User: The target is bovine uteroglobin, a small secreted protein.

Its sequence is: EVCPSLLYVLGNLIAGTPSSFEATLEPFSPDEDMKEATSQLKTLVDTLSPKAKDSMLELMMKIIQSPECA

The starting antibody Fv is: VH: QVQLQQSGPRLVRPSQTLSLTCAISGDSISSKYAAWSWIRQSPSRGLEWLGRTFYFRRWYNDYAVSVKSRITVNPDTSRNQFTLQLNSVTPEDTALYYCARGGESELPIFNGAFEYWGQGTLVTVSS VL: QSALTQPASVSGSPGQSITISCTGTSSNIGGYDVVNWYQQHPDKAPKVLLYEVNKRPSGVSSRFSGSKSGNTASLTISGLQAEDQADYHCSSLDDIPSWVFGGGTKLTVL

Predicted structure:
């Protein structure tokens, strides 16, 4: 079963702003190395084409509805 | 521009099924950025989200735990509408029922900013 | 009982500012920036005032603003007007996942 908080974090990684993505992590109290790593990841994800981002979101929906995650 | 028009009976006897329909104009029920919900309102419990349907490559449903065993929400793409079926009703199901469209997120599972509402249908469950 | 706690009523005078609170848990308000606020006049469907904590839909006055700290979200209405007299509801995404609402707040403008 996929945690709803993880889905929220991933959705904001793909489709959110840098600030909205950072905010999704705050409940988990990330240390400075974690914040830096996820910030670098967000920067890279933000260079993806709209088609690529849309495909990632569609795959994410398929994964969360699969028998493995239900 | 989006409009939601409700229809269905206003009096239902206990143990029967409550059925309501919400017709959509100005948008498609299959819209990628929309989720289609039923919400009810009563003096004792306030607003309660009951469930939804949405399309993201296929149809999905989510239902509130309190009604999950009794509820079905079905899309009808040919008529551009969706329905509520709530089985085995009791007087506690007496409420004002609304359909609503959520659509402020690119991921429909998180669409809960209900910007468009139907006109409301007061359903009384009584003998 | 409502999943989110709001005061039953608040009041203010024209021109004043008021704030309505909405308190939940880490499983809803604390965990997600998906808090919405609705205004409801008698015999009308709710109308969204704010979504995603502090975003205003087109056509909603800038007198309405929102914020969140920890498990508590707040709606602030500045420059109160007579037409602001209504019921106000908050909602949030919950871990289940589902949408949960507050019990509502009746605002009286005196």
């Amino acid at each position: 079963e996929v945690c709803p908080s993880l889905l929220y974090v991933l959705g904001n990684l793909i489709a959110g702003t840098p600030s909205s993505f950072e905010a999704t992590l705050e409940p988990f109290s990330p240390d400075e190395d974690m914040k830096e790593a996820t910030s670098q990841l967000k920067t890279l994800v933000d260079t993806l084409s709209p088609k690529a981002k849309d495909s990632m979101l569609e795959l994410m929906m398929k994964i969360i509805q699969s028998p493995e995650c239900a | 521009q989006v409009q939601l028009q409700q229809s269905g009976p206003r009096l239902v006897r206990p143990s029967q099924t409550l059925s309501l329909t919400c017709a959509i104009s100005g948008d498609s029920i299959s819209s990628k950025y929309a989720a289609w919900s039923w919400i009810r309102q009563s003096p004792s419990r306030g607003l309660e989200w009951l469930g939804r349907t949405f399309y993201f490559r296929r149809w999905y449903n989510d239902y509130a735990v309190s009604v999950k065993s009794r509820i079905t929400v079905n899309p009808d793409t040919s008529r551009n509408q969706f329905t509520l079926q709530l089985n085995s009703v009791t007087p506690e199901d007496t409420a004002l029922y609304y359909c609503a469209r959520g659509g402020e997120s690119e991921l429909p599972i998180f669409n809960g900013a209900f910007e468009y509402w139907g006109q409301g249908t007061l359903v009384t469950v009584s003998s | 009982q409502s999943a989110l706690t709001q005061p039953a009523s608040v009041s203010g005078s024209p021109g004043q500012s008021i704030t309505i609170s909405c308190t939940g848990t880490s499983s809803n308000i604390g965990g997600y920036d998906v808090v919405n606020w609705y205004q409801q006049h008698p015999d009308k469907a709710p109308k969204v005032l704010l979504y995603e904590v502090n975003k205003r839909p087109s056509g909603v006055s800038s007198r309405f603003s929102g914020s969140k700290s920890g498990n508590t979200a707040s709606l602030t209405i500045s420059g109160l007007q007579a037409e602001d007299q209504a019921d106000y509801h908050c909602s949030s995404l919950d871990d289940i996942p589902s949408w949960v609402f507050g019990g509502g707040t009746k605002l009286t403008v005196l």

What site are we looking at?

Model: The site is a helical surface that brings together residues from both ends of the target chain. Every binding change here reflects how a structure prediction model rates that variant's interface, so structures and outcomes alike are computed, not measured. Numbering runs sequentially along each chain rather than by an antibody scheme, and antibody residues are marked heavy or light. The starting design, which has no reliable placement on the target, is the current lead.

User: What happens with heavy R to H at position 58, light G to S at position 31 and light Y to I at position 32?

Model: This mutant is predicted to diminish binding. Neither it nor the starting design is placed with confidence, so contacts cannot explain the drop. The current lead stays.

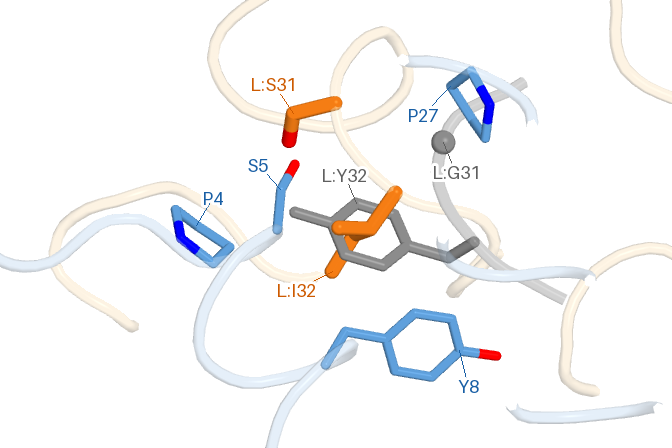
Light Y to I at position 32 and G to S at position 31 are shown with target P4, S5, Y8 and P27, with old side chains gray, new ones orange and target residues blue. Dashes in these pictures mark polar contacts in a single prediction; some don't hold up in repeat predictions, and the text doesn't count them.

User: What about light D to N at position 33?

Model: That mutation is predicted to boost binding, and the mutant becomes the current lead. The antibody now takes a defined position, with the backbone of light N33, in CDR-L1, hydrogen bonding to target Y8. Asparagine is about the size of aspartate, so removing the negative charge may be what lets this loop settle beside the aromatic ring.

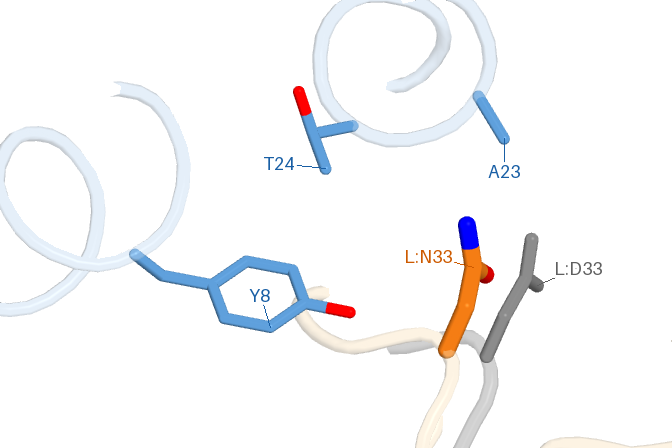
Light D to N at position 33 is shown with target Y8, A23 and T24.

User: And light I to L at position 96?

Model: Predicted binding is about the same, so the mutation is not kept. Light I96, in CDR-L3, only grazes target P4, and leucine makes no lasting contact, suggesting that this position contributes little. Elsewhere, heavy L107 trades target G11 and A15 for M61.

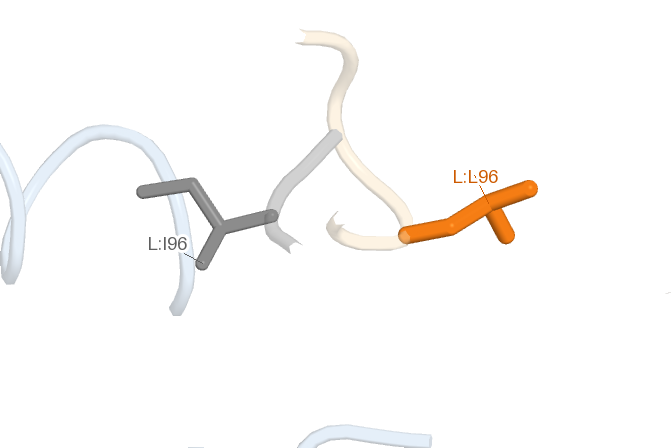
Light I to L at position 96 is shown with the old binder laid onto the new pose and no target residue near enough to draw.

User: How does heavy R to E at position 57 fare with light N to F at position 33?

Model: The pair is predicted to diminish binding and is dropped. In the current lead, heavy R57 in CDR-H2 lies against target D54, hydrogen bonds to S55 and forms a salt bridge with E58. The mutant has no dependable pose. Glutamate would plausibly be repelled by that acidic patch, though the bulky light F33 may share the blame.

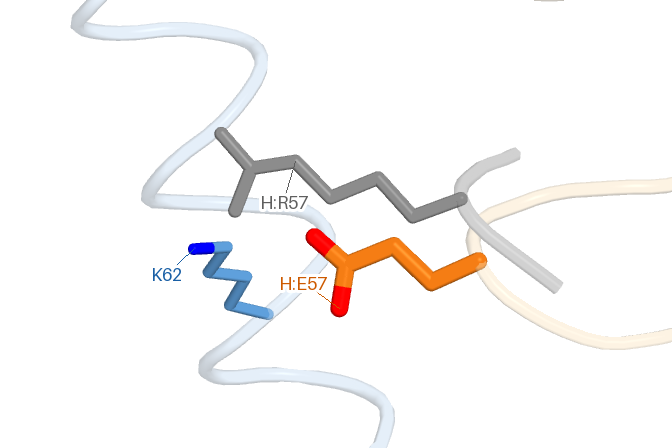
Heavy R to E at position 57 is shown with target K62, the old binder laid onto the new pose.

User: What of heavy F to Y at position 54, heavy E to P at position 106 and light I to R at position 96?

Model: Together they leave predicted binding essentially unchanged, and none is kept. Heavy F54 rests on target M61, whereas tyrosine only skims M61 and Q65. Heavy P106, in CDR-H3, sits more closely on target A15 than glutamate does, and light R96 finds no steady partner. Gains and losses may cancel.

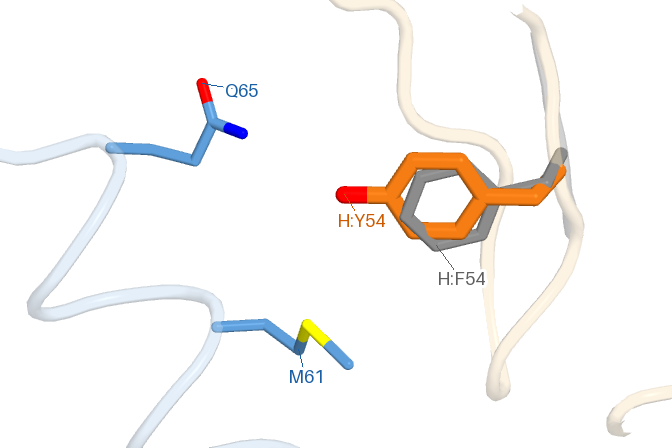
Heavy F to Y at position 54 is shown with target M61 and Q65.

User: Suppose heavy E to P at position 106 comes with heavy I to M at position 109?

Model: A slight boost to binding is predicted, making this the current lead. Proline again settles on target A15, and heavy M109 lies against target M61 where isoleucine meets I64. Heavy F110 gains contact with target L7, while heavy Y60 swaps packing on target Q65 for a hydrogen bond to E58. A better nonpolar fit is plausible, but neither mutation can be credited alone.

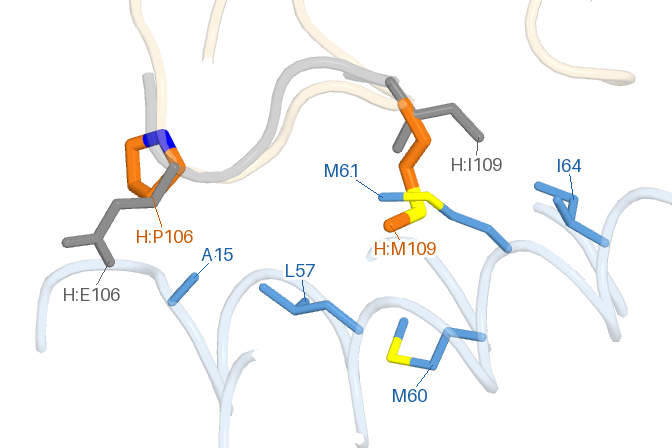
Heavy I to M at position 109 and E to P at position 106 are shown with target A15, L57, M60, M61 and I64.

User: What follows from heavy G to I at position 103 and heavy P to K at position 106?

Model: They are predicted to diminish binding, so the current lead stands. Heavy position 103 has no steady target contact either way, and lysine merely brushes target A15. Despite some new contacts elsewhere, the salt bridge from heavy K32 to target D54 disappears. Replacing glycine with a branched residue may reshape CDR-H3, or lysine may suit the nonpolar spot poorly.

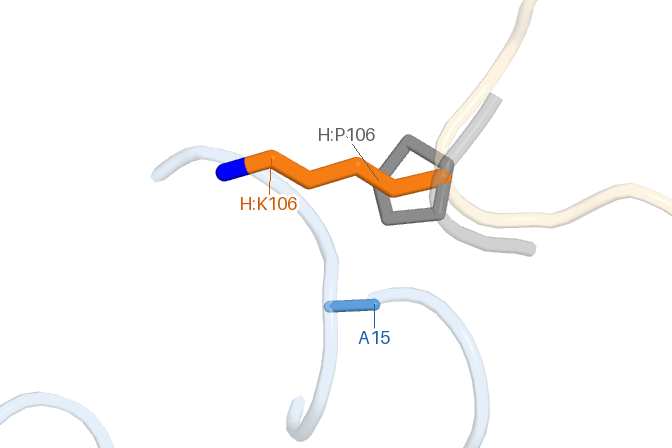
Heavy P to K at position 106 is shown with target A15.

User: And light Y to L at position 32 alone?

Model: This is predicted to diminish binding sharply, and tyrosine stays. Light Y32 lies against target P4 and Y8, and with leucine the antibody can no longer be placed reliably. A flat aromatic ring suits proline and tyrosine neighbors, so hydrophobic character alone seems insufficient here.

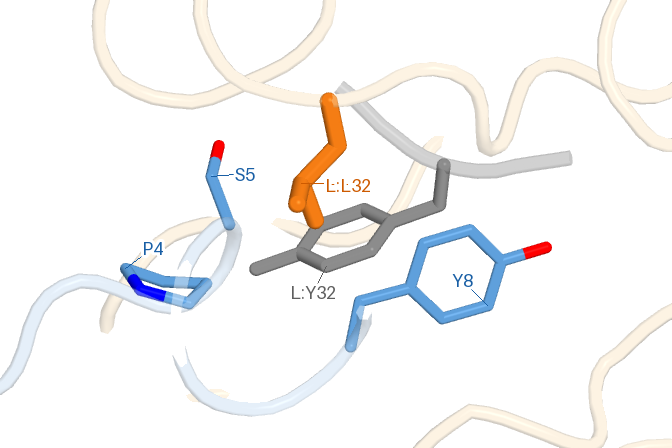
Light Y to L at position 32 is shown with target P4, S5 and Y8.

User: What about heavy F to L at position 56 with heavy R to Y at position 57?

Model: Binding is predicted to diminish, and both are set aside. Heavy F56 spans target D54, L57, E58 and M61, while leucine reaches only L57. Heavy Y57 hydrogen bonds to the backbone of target E58 but cannot replace the salt bridge. The pose shifts, and heavy F54 and Y60 both leave target M61. Lost aromatic coverage and lost charge could each matter.

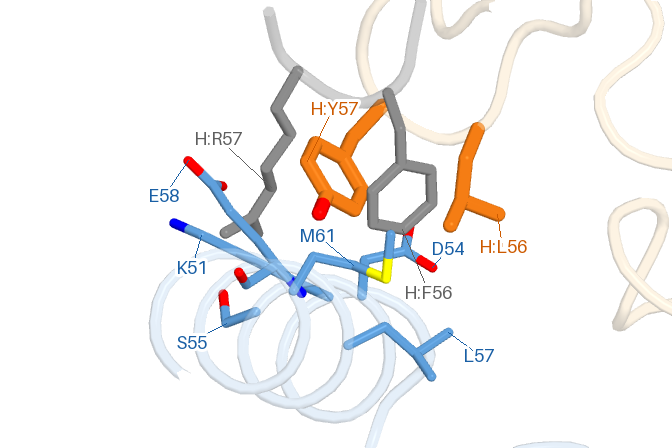
Heavy R to Y at position 57 and F to L at position 56 are shown with target K51, D54, S55, L57, E58 and M61.

User: How about heavy R to S at position 58 and heavy P to E at position 106?

Model: Predicted binding holds about level, and the current lead is retained. Serine gives up the salt bridge from heavy R58 to target E58, and glutamate only grazes target A15 and L57. Neither that bridge nor the proline's packing appears essential.

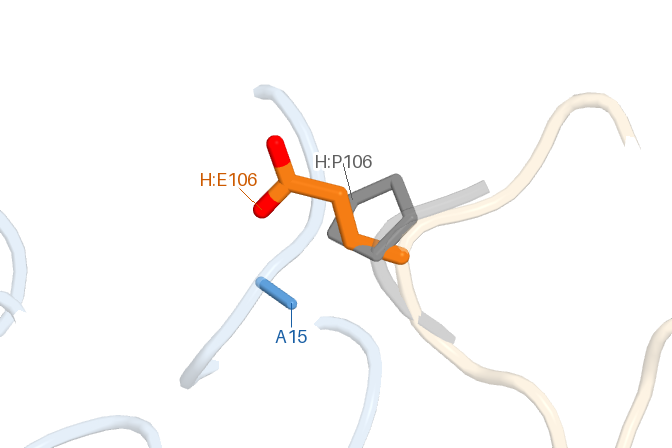
Heavy P to E at position 106 is shown with target A15.

User: What if heavy R to S at position 58 accompanies light D to T at position 94 and light W to F at position 99?

Model: This combination is predicted to boost binding slightly, and all three enter the current lead. The contacts do not explain why. Heavy S58 scarcely reaches target E58, hydrogen bonds from heavy Y60 and N61 are lost, and neither light position touches the target steadily before or after.

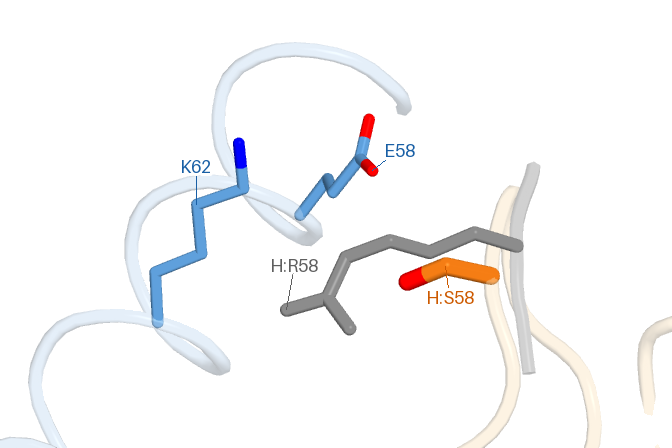
Heavy R to S at position 58 is shown with target E58 and K62.

User: And heavy S to H at position 58 with light D to Y at position 95?

Model: No real change in binding is predicted, so neither is adopted. Histidine hydrogen bonds to target E58, and light Y95 engages target A70 where aspartate skims E1 and P4. However, heavy R57 loses packing on target D54 and E58, and heavy P106 leaves target A15, which may offset the gains.

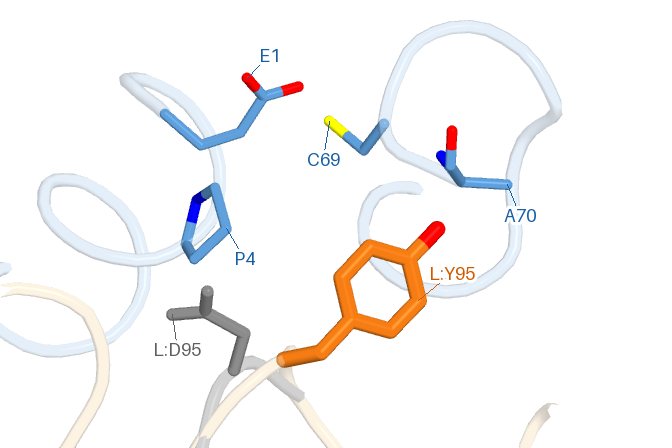
Light D to Y at position 95 is shown with target E1, P4, C69 and A70.

User: What do heavy R to N at position 57 and light N to I at position 33 do?

Model: They are predicted to diminish binding and are not carried forward. Heavy N57 hydrogen bonds to target E58 but lacks arginine's salt bridge and its reach to D54 and S55. Light I33 keeps the backbone bond to target Y8 and adds packing on Y8, S20 and A23. Losing arginine is a plausible cause, although it is not isolated.

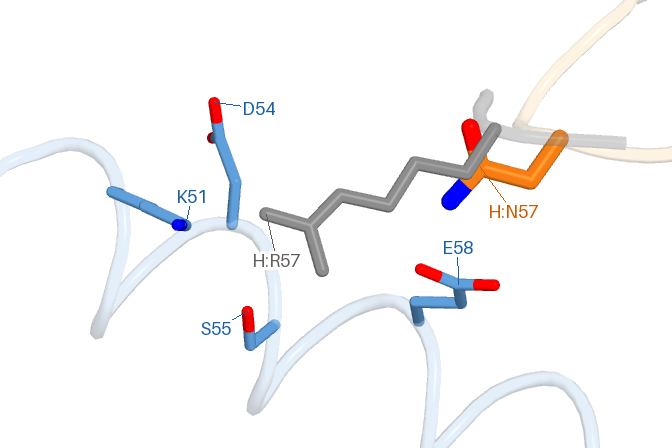
Heavy R to N at position 57 is shown with target K51, D54, S55 and E58.

User: What about heavy Y to I at position 60 and light D to M at position 95?

Model: Predicted binding diminishes greatly, leaving the current lead in place. Heavy Y60, in CDR-H2, covers target M61 and Q65, but isoleucine reaches only M61. Heavy F54 and F56 also leave target M61, and heavy D62 loses its hydrogen bond to target Q65. Light M95 gains packing on target P4, so the disturbed heavy loop looks the likelier cause.

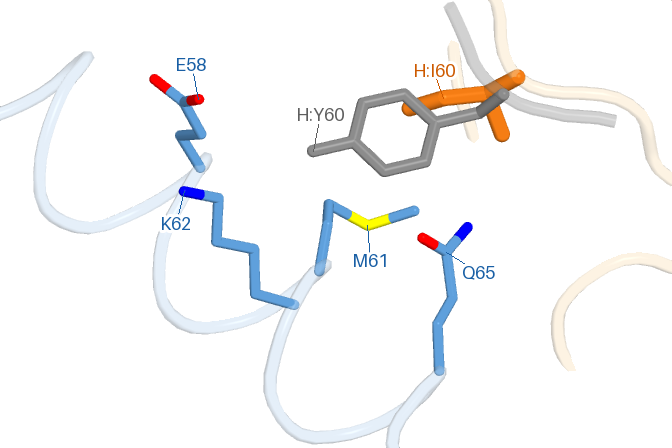
Heavy Y to I at position 60 is shown with target E58, M61, K62 and Q65.

User: And heavy Y to W at position 60 with heavy F to W at position 110?

Model: The pair is predicted to boost binding and joins the current lead. Heavy W60 keeps target M61 and Q65 and adds K62, while heavy W110 keeps target L7 and Y8 and adds G11. The backbone of heavy N61 regains its bond to target Q65, though heavy R57 loses its bond to target S55. The larger rings probably cover the helices more fully, but their separate shares are unknown.

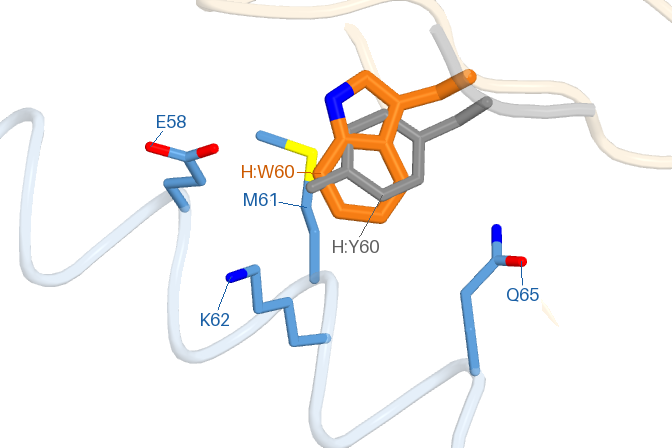
Heavy Y to W at position 60 is shown with target E58, M61, K62 and Q65.

User: How do heavy W to V at position 110 and light N to L at position 33 fare?

Model: They are predicted to diminish binding severely and are discarded. Valine retains target Y8 but loses L7 and G11, while light L33 preserves the backbone bond to target Y8. Light Y32 also lets go of target S5, and heavy K32 of target D54. Valine is probably too small for this space, though leucine may contribute.

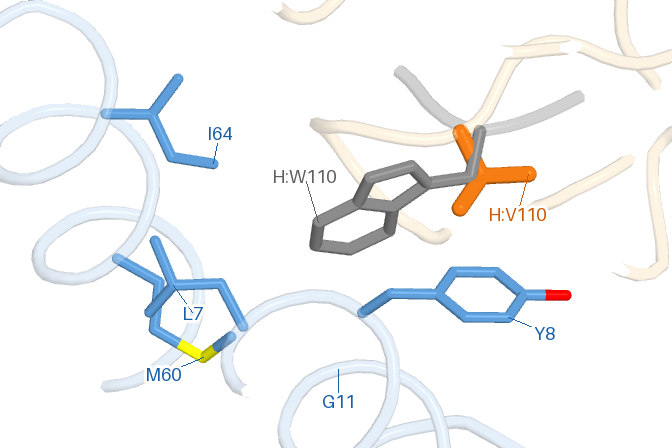
Heavy W to V at position 110 is shown with target L7, Y8, G11, M60 and I64.

User: What of heavy N to H at position 61, light Y to T at position 32 and light N to K at position 33?

Model: This mutant is predicted to diminish binding greatly, so the current lead stays. No trustworthy pose remains, where previously heavy N61 bonds to target Q65 and the light pair holds target S5 and Y8. Losing the light Y32 ring could suffice, given the leucine result there, but the other mutations may add to it.

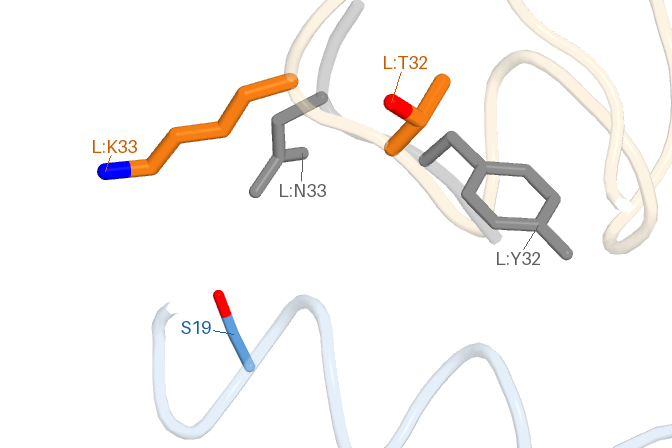
Light Y to T at position 32 and N to K at position 33 are shown with target S19, the old binder laid onto the new pose.

User: And heavy W to Q at position 60?

Model: That mutation is predicted to diminish binding, and tryptophan stays. Glutamine hydrogen bonds to target Q65 but gives up the packing across M61, K62 and Q65, and heavy R57 loses its salt bridge to target E58. A polar bond seems a poor substitute for a broad ring here.

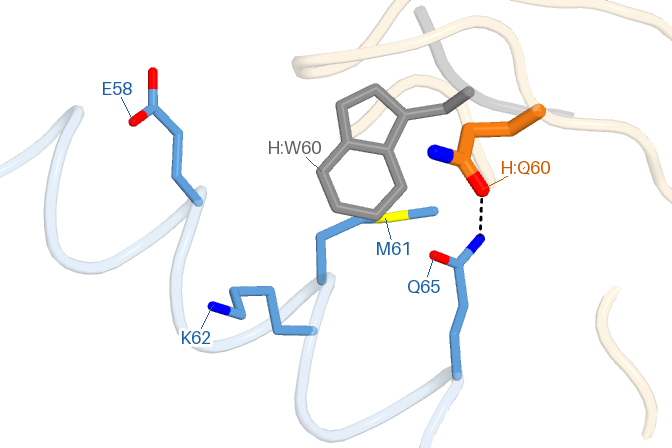
Heavy W to Q at position 60 is shown with target E58, M61, K62 and Q65.

User: Which design comes out best overall?

Model: It is the current lead with both new tryptophans: VH: QVQLQQSGPRLVRPSQTLSLTCAISGDSISSKYAAWSWIRQSPSRGLEWLGRTFYFRSWWNDYAVSVKSRITVNPDTSRNQFTLQLNSVTPEDTALYYCARGGESPLPMWNGAFEYWGQGTLVTVSS VL: QSALTQPASVSGSPGQSITISCTGTSSNIGGYNVVNWYQQHPDKAPKVLLYEVNKRPSGVSSRFSGSKSGNTASLTISGLQAEDQADYHCSSLTDIPSFVFGGGTKLTVL

It carries heavy S58, W60, P106, M109 and W110, plus light N33, T94 and F99. Its predicted binding is far better than the starting design's, with moderate confidence in the modelled interface.

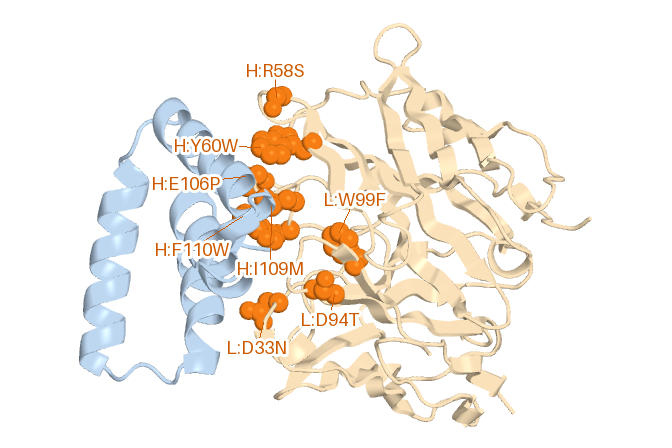
The whole final complex is shown with the target pale blue, the binder pale orange and side chains that differ from the start as orange spheres.

User: So what does this target want from a binder?

Model: The predictions favor aromatic coverage of two patches. Around target Y8, they favor light Y32 and a large ring at heavy position 110, with asparagine over aspartate at light position 33. Around target M61 and Q65, they favor heavy W60, supported by heavy F54, F56 and M109. Nonpolar heavy P106 and L107 cover target A15, while positive heavy K32 and R57 pair with target D54 and E58.

The clearest things to avoid, each seen in a single mutation, are removing the ring at light position 32 or heavy position 60. Combined mutations also argue against shrinking heavy positions 56 and 110 or replacing heavy R57. Heavy position 58 and light position 96 appear more tolerant, and an added hydrogen bond does not by itself promise better predicted binding.